# Reading edits at a minibinder interface

The target, Excinuclease ABC subunit A from Rheinheimera (possibly a single domain of it): MNKIITLLALSAAVVSGAAQARNDVLTLPLDSIIGTEKAKQALHNVPVYFAGQEHPAISKNWGETSTSRKTNAFGKSDEEACQWVLLSALKVLQEAAQQRGYDAVVNIRSNYQNKEFSSATEFQCGAGAIMAGVALKGDLVKF

The starting binder, a minibinder of 76 residues: DDLEELAEVILPNNEDILRFLAKYIRYQFREFLRRLAAGEGSPADILRDFLTTVIEAIQEAIRFMAQNDDDDDDNQ

The two are predicted to dock like this:
Amino acid sequence: MNKIITLLALSAAVVSGAAQARNDVLTLPLDSIIGTEKAKQALHNVPVYFAGQEHPAISKNWGETSTSRKTNAFGKSDEEACQWVLLSALKVLQEAAQQRGYDAVVNIRSNYQNKEFSSATEFQCGAGAIMAGVALKGDLVKF
Amino acid sequence: DDLEELAEVILPNNEDILRFLAKYIRYQFREFLRRLAAGEGSPADILRDFLTTVIEAIQEAIRFMAQNDDDDDDNQ
């Protein structure tokens, strides 16, 4: 009995001392992926504009939508995993616009863990040891 | 095709996260046994490394699954 309690206590101590999973919020450049061939092949033909980027005049605004996407990051760099999951999140926003007959997504902001980050040049990605995630908000619009 | 490659990487729901977690833990358990057999450290250190790795992965998966439960609303 005492040996089992000792093993459980040792396991608990190991778990407690090393149990903090990595939860890095990275700020990454959009130009490392947006406009590349990878992005062209992954995304629909719906224009996307991050907050602060110029876009045509808006005639109609459906409202804000959001998405959160996750990817397998095992065996990948944080940057590679984050780029893939960004493309996935953008595609979901594009599909939301397409399904409603809207032209574009504007005012796109990062919203990882409900913490907004607005940038015309960067996005945020939550990176862990084996997974990465991107959360976005954006407005569906007609020009 | 890039769409198939993107879908293969993406974990769209909690079931896929759990499937991935199970595969990862199985890989890590096999590595644990290999390290023991190869004598790549003290048994206590090898066990600690394995348990730490698995627990971190479980906590990470729980965090991302909680995000899925909160984020499935694109009808705003």

The site includes a target strand running through Ser68, Lys70 and Asn72, a loop from Gly128 to Ile130 leading into Met131, and a helix bearing Trp84 and Ser88. The binder meets it with three helices and their adjoining loops.

Nothing here is measured in an assay: all structures and effects on binding are a model's predictions. Each design edits the best binder so far, called the working design, and is compared with it.

## 1. What happens with glutamine in place of Glu5, serine in place of Tyr27 and alanine in place of Leu51?

Tyr27, in the binder's second helix, rests against target Phe74, while the other two have no lasting contact. Predicted affinity is about the same, and the working design stays. Gln5 grazes target Trp84, and Ser27 and Ala51 hold nothing, so the contact made by Tyr27 seems dispensable.

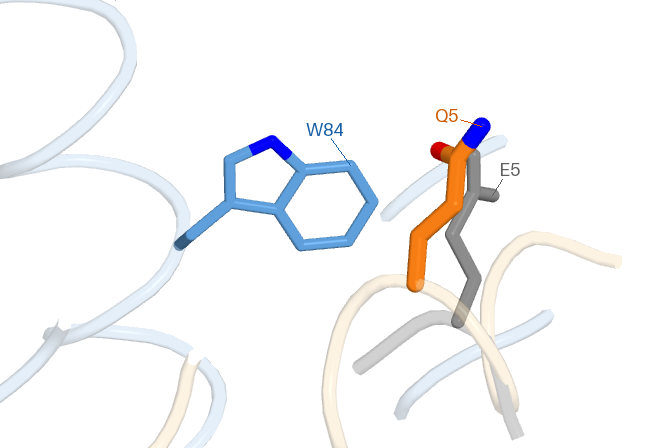
Glutamine in place of Glu5 near target Trp84, with the old side chain gray, the new one orange and the target blue. In every panel, a dashed line is a polar contact in that particular model; only those that persist from model to model count as bonds in the text.

## 2. How does the binder fare with methionine in place of Ile10, asparagine in place of Pro12 and arginine in place of Tyr24?

Ile10 lies against target Ser88, Pro12 brushes target Arg69, and Tyr24 meets target Phe74 and Ile130. The design is far less likely to bind, by the model, and is dropped. It cannot be placed reliably on the target. Putting a charge by a nonpolar patch or loosening a proline loop could be responsible, but the edits cannot be separated.

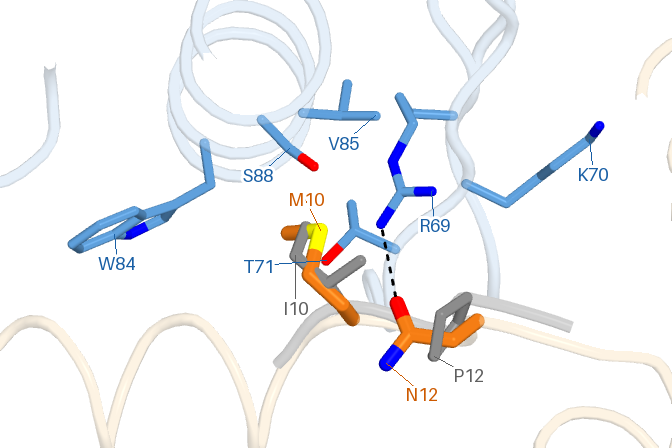
Methionine in place of Ile10 and asparagine in place of Pro12, with target Arg69, Trp84 and Ser88.

## 3. What does isoleucine in place of Gln76 do?

Gln76 ends the binder's tail and has no stable partner. The edit is predicted to be tolerated, with no gain to carry forward. Ile76 only skims target Thr65 and Arg100, probably burying little surface, while binder Gln59 picks up contact with target Ala21.

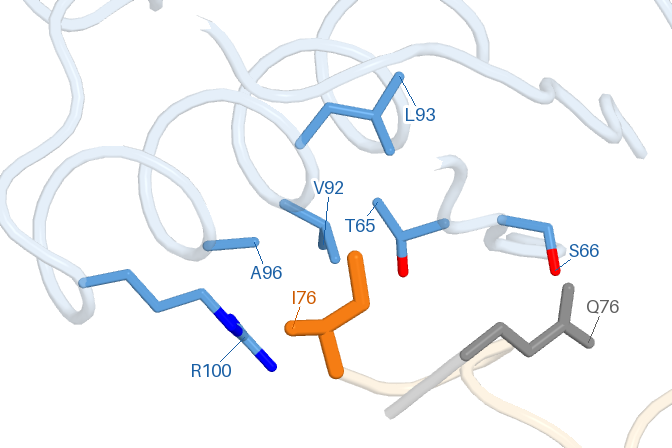
Isoleucine in place of Gln76 near target Thr65 and Arg100, with the old binder laid onto the new pose.

## 4. What follows from proline in place of Arg48?

Arg48 sits in the third helix, clear of the target. Predicted affinity hardly moves, and the edit is left behind. Pro48 is also out of contact. Proline often disrupts helices, but any distortion here apparently matters little to the interface.

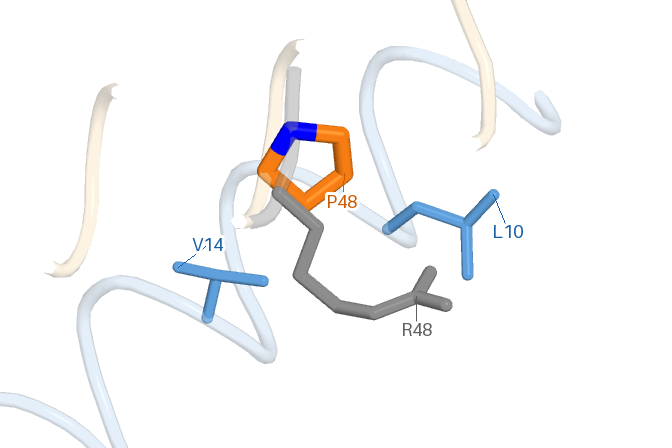
Proline in place of Arg48, with target Leu10 and Val14.

## 5. What is the effect of alanine in place of Leu11?

From the loop after the first helix, Leu11 hydrogen-bonds backbone to backbone with target Lys70 and nestles against target Lys70, Thr71, Asn72 and Met131. The modelled interface deteriorates, so leucine stays. Ala11 merely grazes the target, the backbone bond goes and the binder shifts. The larger side chain probably holds this loop against the strand.

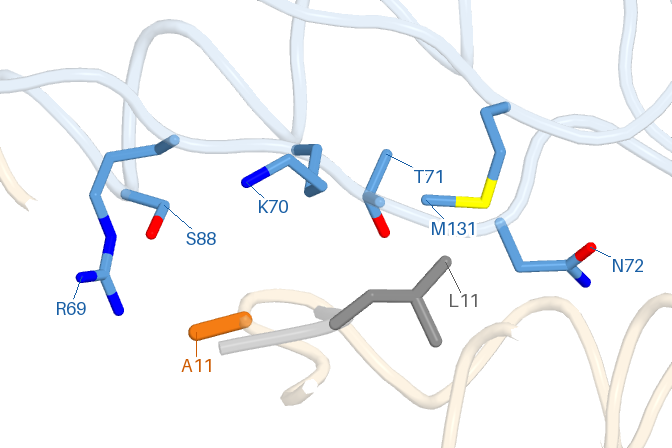
Alanine in place of Leu11, with target Lys70, Thr71, Asn72 and Met131.

## 6. What about arginine in place of Leu51, glutamine in place of Glu60 and histidine in place of Gln76?

Only Glu60, in the third helix, engages the target, hydrogen-bonding to the backbone of Ala129, Ile130 and Met131. Predicted affinity is lower, and the edits are discarded. Gln60 keeps those bonds, while Arg51 and His76 find no partner. A neutral amide may hold the loop less firmly than a carboxylate, though this design does not isolate that edit.

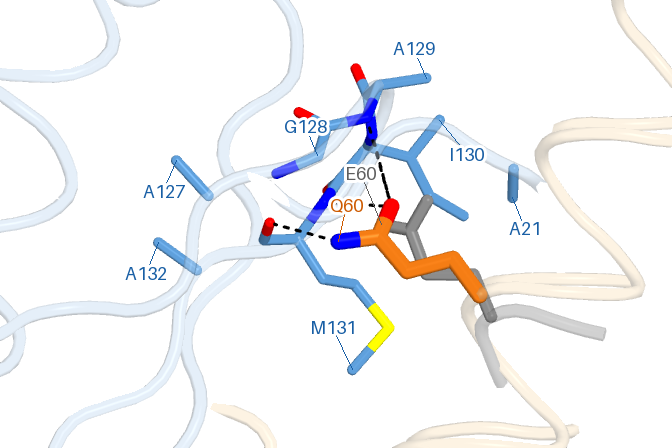
Glutamine in place of Glu60 beside target Ala129, Ile130 and Met131.

## 7. How does lysine in place of Asp73 turn out?

Asp73 belongs to the acidic tail and makes no lasting contact. The model finds binding about as likely as before, and the working design stands. Lys73 has no partner either, which may explain why reversing the charge matters so little.

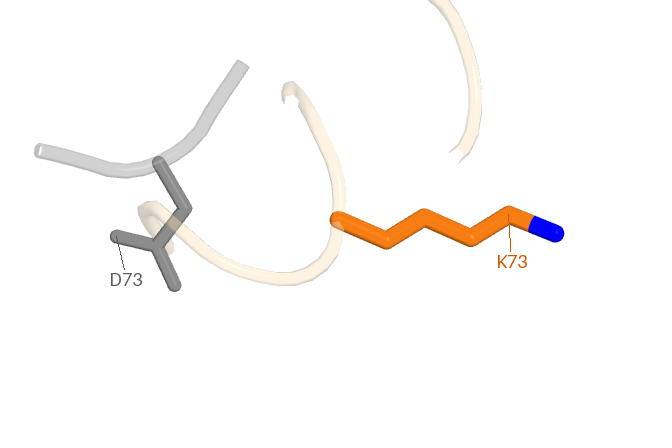
Lysine in place of Asp73, with the old binder laid onto the new pose and no target residue close enough to draw.

## 8. What comes of tryptophan in place of Tyr24, tyrosine in place of Glu60 and alanine in place of Phe64?

Tyr24 touches target Phe74 and Ile130, Glu60 bonds to the loop backbone, and Phe64 covers target Lys70, Met131 and Ala132. The combination is predicted to be damaging and is not kept. The binder moves, Trp24 retains only Ile130, Ala64 retains only Lys70, and Tyr60 bonds instead to the backbone of target Gly126 and Gly133. Lost packing and rearranged bonds may both contribute.

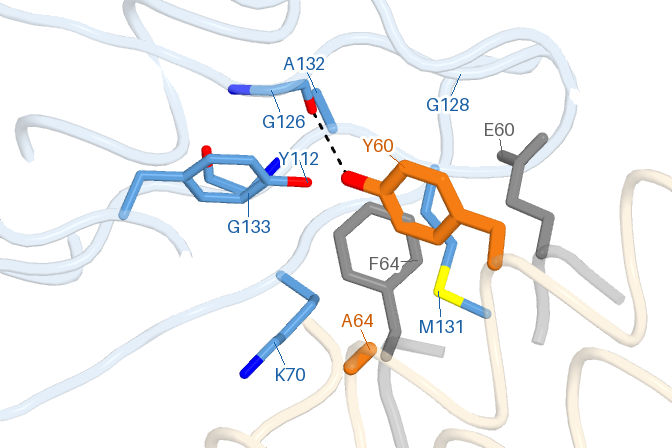
Tyrosine in place of Glu60 and alanine in place of Phe64, with target Lys70, Gly126, Met131 and Gly133.

## 9. What results from phenylalanine in place of Leu51?

Leu51, in the third helix, has no regular contact with the target. Predicted affinity is essentially unchanged, so leucine remains. Phe51 makes no contact either, and a larger nonpolar group presumably offers little without a surface to cover.

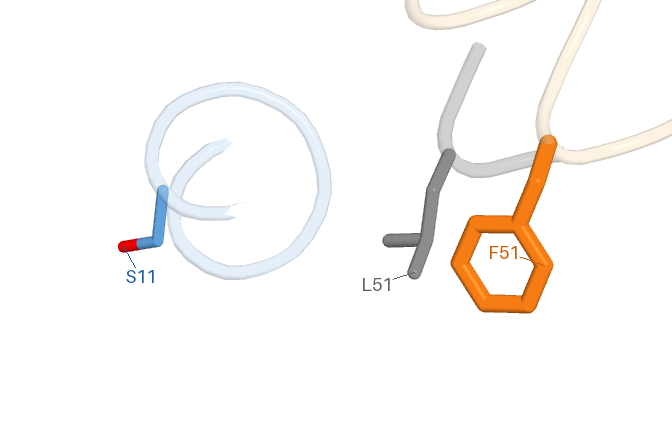
Phenylalanine in place of Leu51, with target Ser11.

## 10. What does tryptophan in place of Gln67 do?

Just beyond the third helix, Gln67 leans on target Tyr112 and hydrogen-bonds to it. The modelled interface improves, and this becomes the working design. With the binder repositioned, Trp67 spreads across target Ser68, Lys70, Tyr112, Gly133, Val134 and Ala135. Broad packing by the flat ring seems to outweigh the lost hydrogen bond.

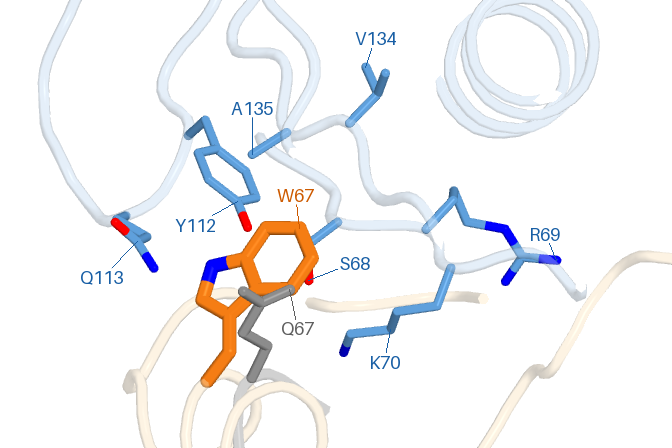
Tryptophan in place of Gln67, with target Ser68, Lys70, Tyr112, Val134 and Ala135.

## 11. What happens with leucine in place of Tyr27, phenylalanine in place of Ala57 and aspartate in place of Glu60?

Tyr27 contacts target Phe74, Ala57 brushes target Ile130, and Glu60 bonds to the loop backbone. Predicted affinity is much lower, and none of these edits survives. Leu27 loses contact, Phe57 meets target Phe74, Ala129 and Ile130, and Asp60 keeps the bonds. However, the binder shifts, and its Val9 lets go of target Thr71 and Asn72. Shorter reach at position 60 or added bulk at 57 may force that movement.

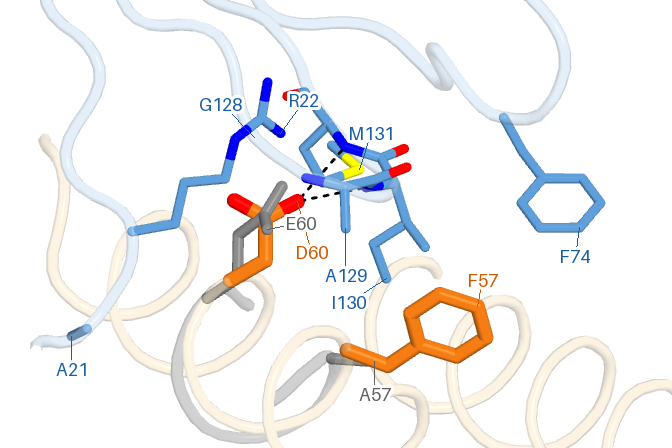
Aspartate in place of Glu60 and phenylalanine in place of Ala57, with target Phe74, Ala129, Ile130 and Met131.

## 12. What follows from phenylalanine in place of Leu3, histidine in place of Arg63 and valine in place of Phe64?

Leu3 skims target Ala42, Arg63 hydrogen-bonds to target Arg22 and Asn23, and Phe64 lies on target Lys70, Met131 and Ala132. By the model this design is less likely to bind, so it is set aside. Phe3 grazes target Gln41, His63 switches to target Gln113, and Val64 gives up Ala132. Binder Trp67 also loses much of its packing, suggesting that it relies on its neighbours for support.

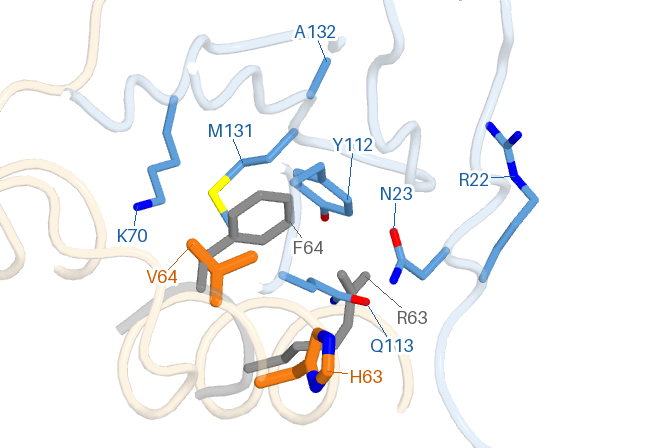
Valine in place of Phe64 and histidine in place of Arg63, with target Arg22, Asn23, Lys70, Gln113 and Met131.

## 13. What is the effect of leucine in place of Asp16?

Asp16, early in the second helix, has no steady partner on the target. The edit is predicted to be severely damaging and is rejected. Leu16 finds no partner either, yet the binder moves and its Val9 loses hydrogen bonds to target Thr71 and Asn72. Contacts at position 16 do not explain the movement.

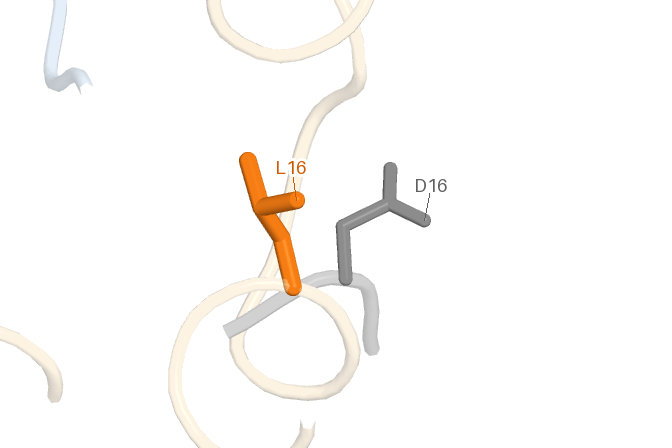
Leucine in place of Asp16, with no target residue close enough to draw.

## 14. How does the binder fare with isoleucine in place of Asp2, tryptophan in place of Leu11 and isoleucine in place of Glu60?

Asp2 now touches target Lys38 and Trp84, Leu11 sits against the strand at target Lys70, and Glu60 bonds to the loop backbone. Predicted affinity falls sharply, and the working design is retained. No dependable arrangement of the complex emerges. Tryptophan may crowd the strand, and isoleucine's side chain cannot form hydrogen bonds, but the blame cannot be apportioned.

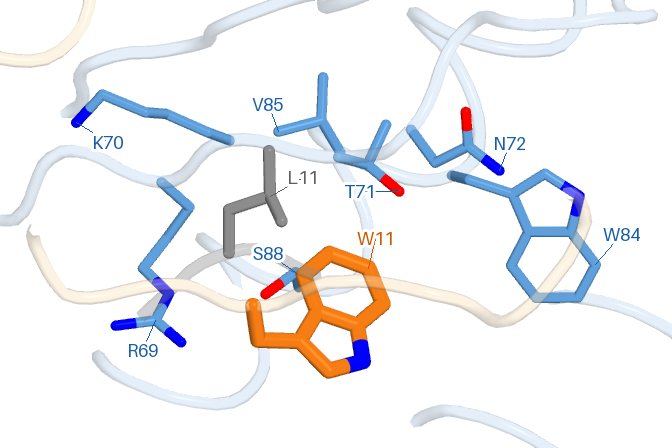
Tryptophan in place of Leu11, with target Lys70, Thr71, Asn72 and Trp84.

## 15. What comes of glutamine in place of Phe20?

From the second helix, Phe20 contacts target Asn72, Phe74, Ile130 and Met131. The modelled interface deteriorates, and the edit is not adopted. Gln20 keeps only Asn72, and the shifted binder loses backbone bonds from its Val9 and Leu11 to the target strand. A long polar side chain probably suits this largely nonpolar patch poorly.

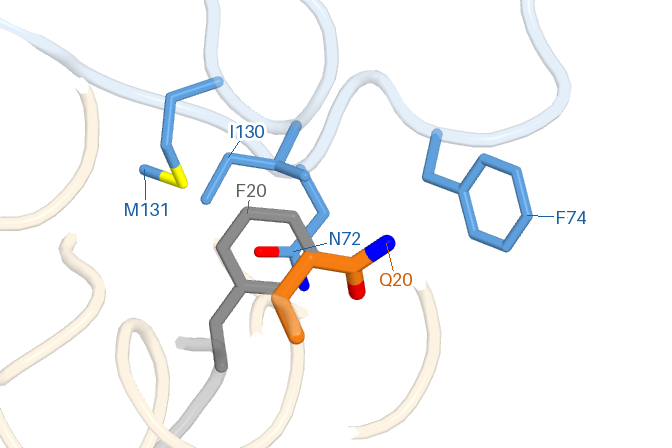
Glutamine in place of Phe20, with target Asn72, Phe74, Ile130 and Met131.

## 16. What does isoleucine in place of Glu60 do alone?

Glu60 offers its carboxylate to the backbone of target Ala129, Ile130 and Met131. Binding becomes far less likely, by the model, so glutamate stays. Ile60 touches those same residues but cannot bond to them. The loop's backbone NH groups appear to need an acceptor, for which nonpolar packing is no substitute.

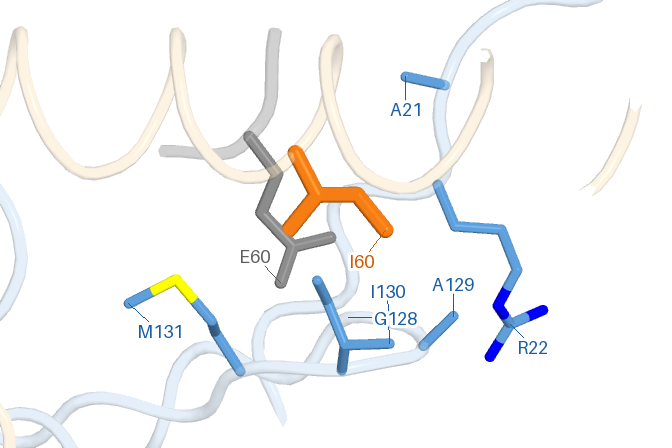
Isoleucine in place of Glu60, with target Ala129, Ile130 and Met131.

## 17. What about threonine in place of Phe20, glutamine in place of Thr52 and tryptophan in place of Phe64?

Phe20 occupies the patch around target Phe74 and Ile130, Thr52 is out of contact, and Phe64 covers target Lys70, Met131 and Ala132. Predicted affinity is higher, and all three edits enter the working design. Thr20 retains target Asn72, Ile130 and Met131, Gln52 brushes target Ala19, and Trp64 extends to target Tyr112 and Gly133. The binder resettles, bringing its Lys23 onto target Phe74 while its Val9 releases target Thr71 and Asn72. The larger ring plausibly helps, though no edit can be credited alone.

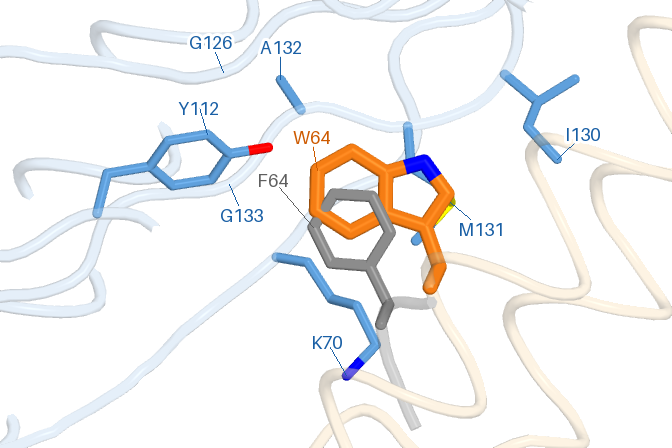
Tryptophan in place of Phe64, with target Lys70, Tyr112, Met131, Ala132 and Gly133.

## 18. What is the effect of leucine in place of Asp16 in this working design?

Asp16 still has no lasting contact with the target. The edit is predicted to be advantageous and is carried forward. Leu16 now rests on target Thr71, and after another shift binder Glu8 hydrogen-bonds to target Asn72. The contrast with design 13 suggests that the intervening edits bring a surface within leucine's reach.

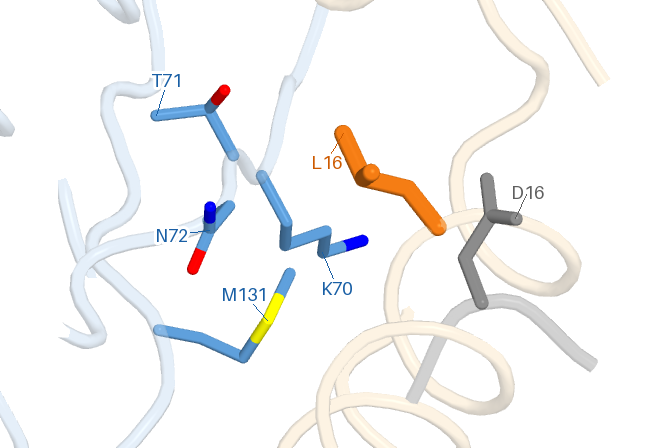
Leucine in place of Asp16, with target Lys70, Thr71, Asn72 and Met131.

## 19. What happens with glutamate in place of Lys23?

Lys23, in the second helix, lies against target Phe74. Predicted affinity is lower, so lysine stays. Glu23 still touches that ring, but binder Glu8 loses its hydrogen bond to target Asn72 and its salt bridge to target Lys76. A negative charge may suit the aromatic neighbour less well, though the contacts do not explain the losses at Glu8.

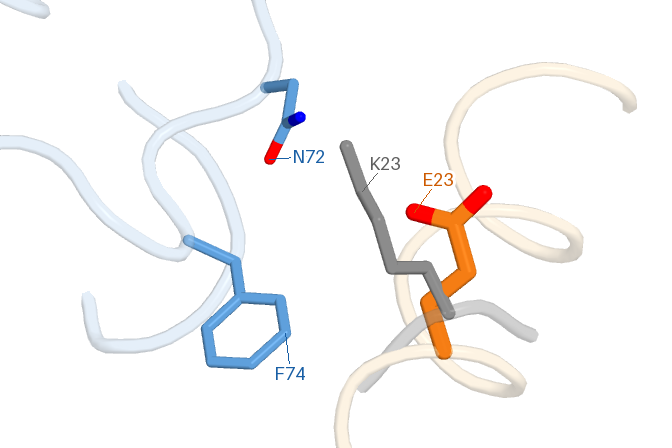
Glutamate in place of Lys23, with target Asn72 and Phe74.

## The best design and what the target wants

Design 18 is the best overall, with Leu16, Thr20, Gln52, Trp64 and Trp67. Its interface is confidently modelled, and it is predicted to bind far better than the starting binder.

Its sequence: DDLEELAEVILPNNELILRTLAKYIRYQFREFLRRLAAGEGSPADILRDFLQTVIEAIQEAIRWMAWNDDDDDDNQ

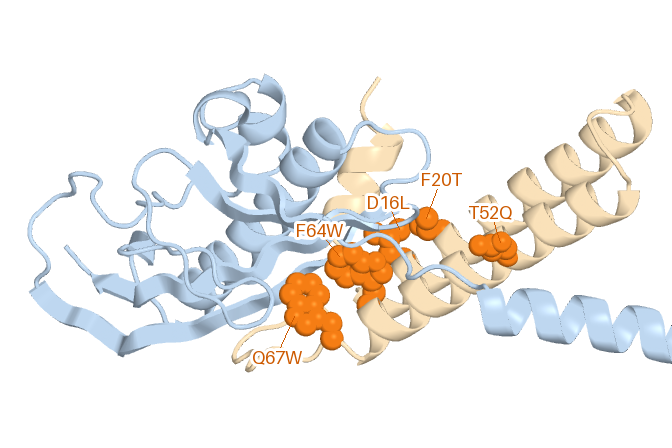
The final complex, with the target pale blue, the binder pale orange and side chains that differ from the start as orange spheres.

The predictions favor glutamate at binder position 60, bonded to the backbone of target Ala129, Ile130 and Met131. Every design replacing it fares worse, though only isoleucine is tested alone. They also favor broad aromatic side chains at binder positions 64 and 67, covering target Lys70, Tyr112 and Gly133, with the clearest evidence for Trp67.

The binder's second helix should cover target Phe74, Ile130 and Met131. Here the model favors lysine over glutamate at 23, and accepts phenylalanine or, with accompanying edits, threonine at 20. Leucine at 16 is favored only in the later setting, where it reaches target Thr71. Leucine at 11 is preferred to alanine in the starting pose.

The predictions argue against a nonpolar residue at 60, glutamine at 20 and, more tentatively, small side chains at 64. Single edits at binder positions 48, 51, 73 and 76, which have little or no target contact when tested, offer no predicted gain.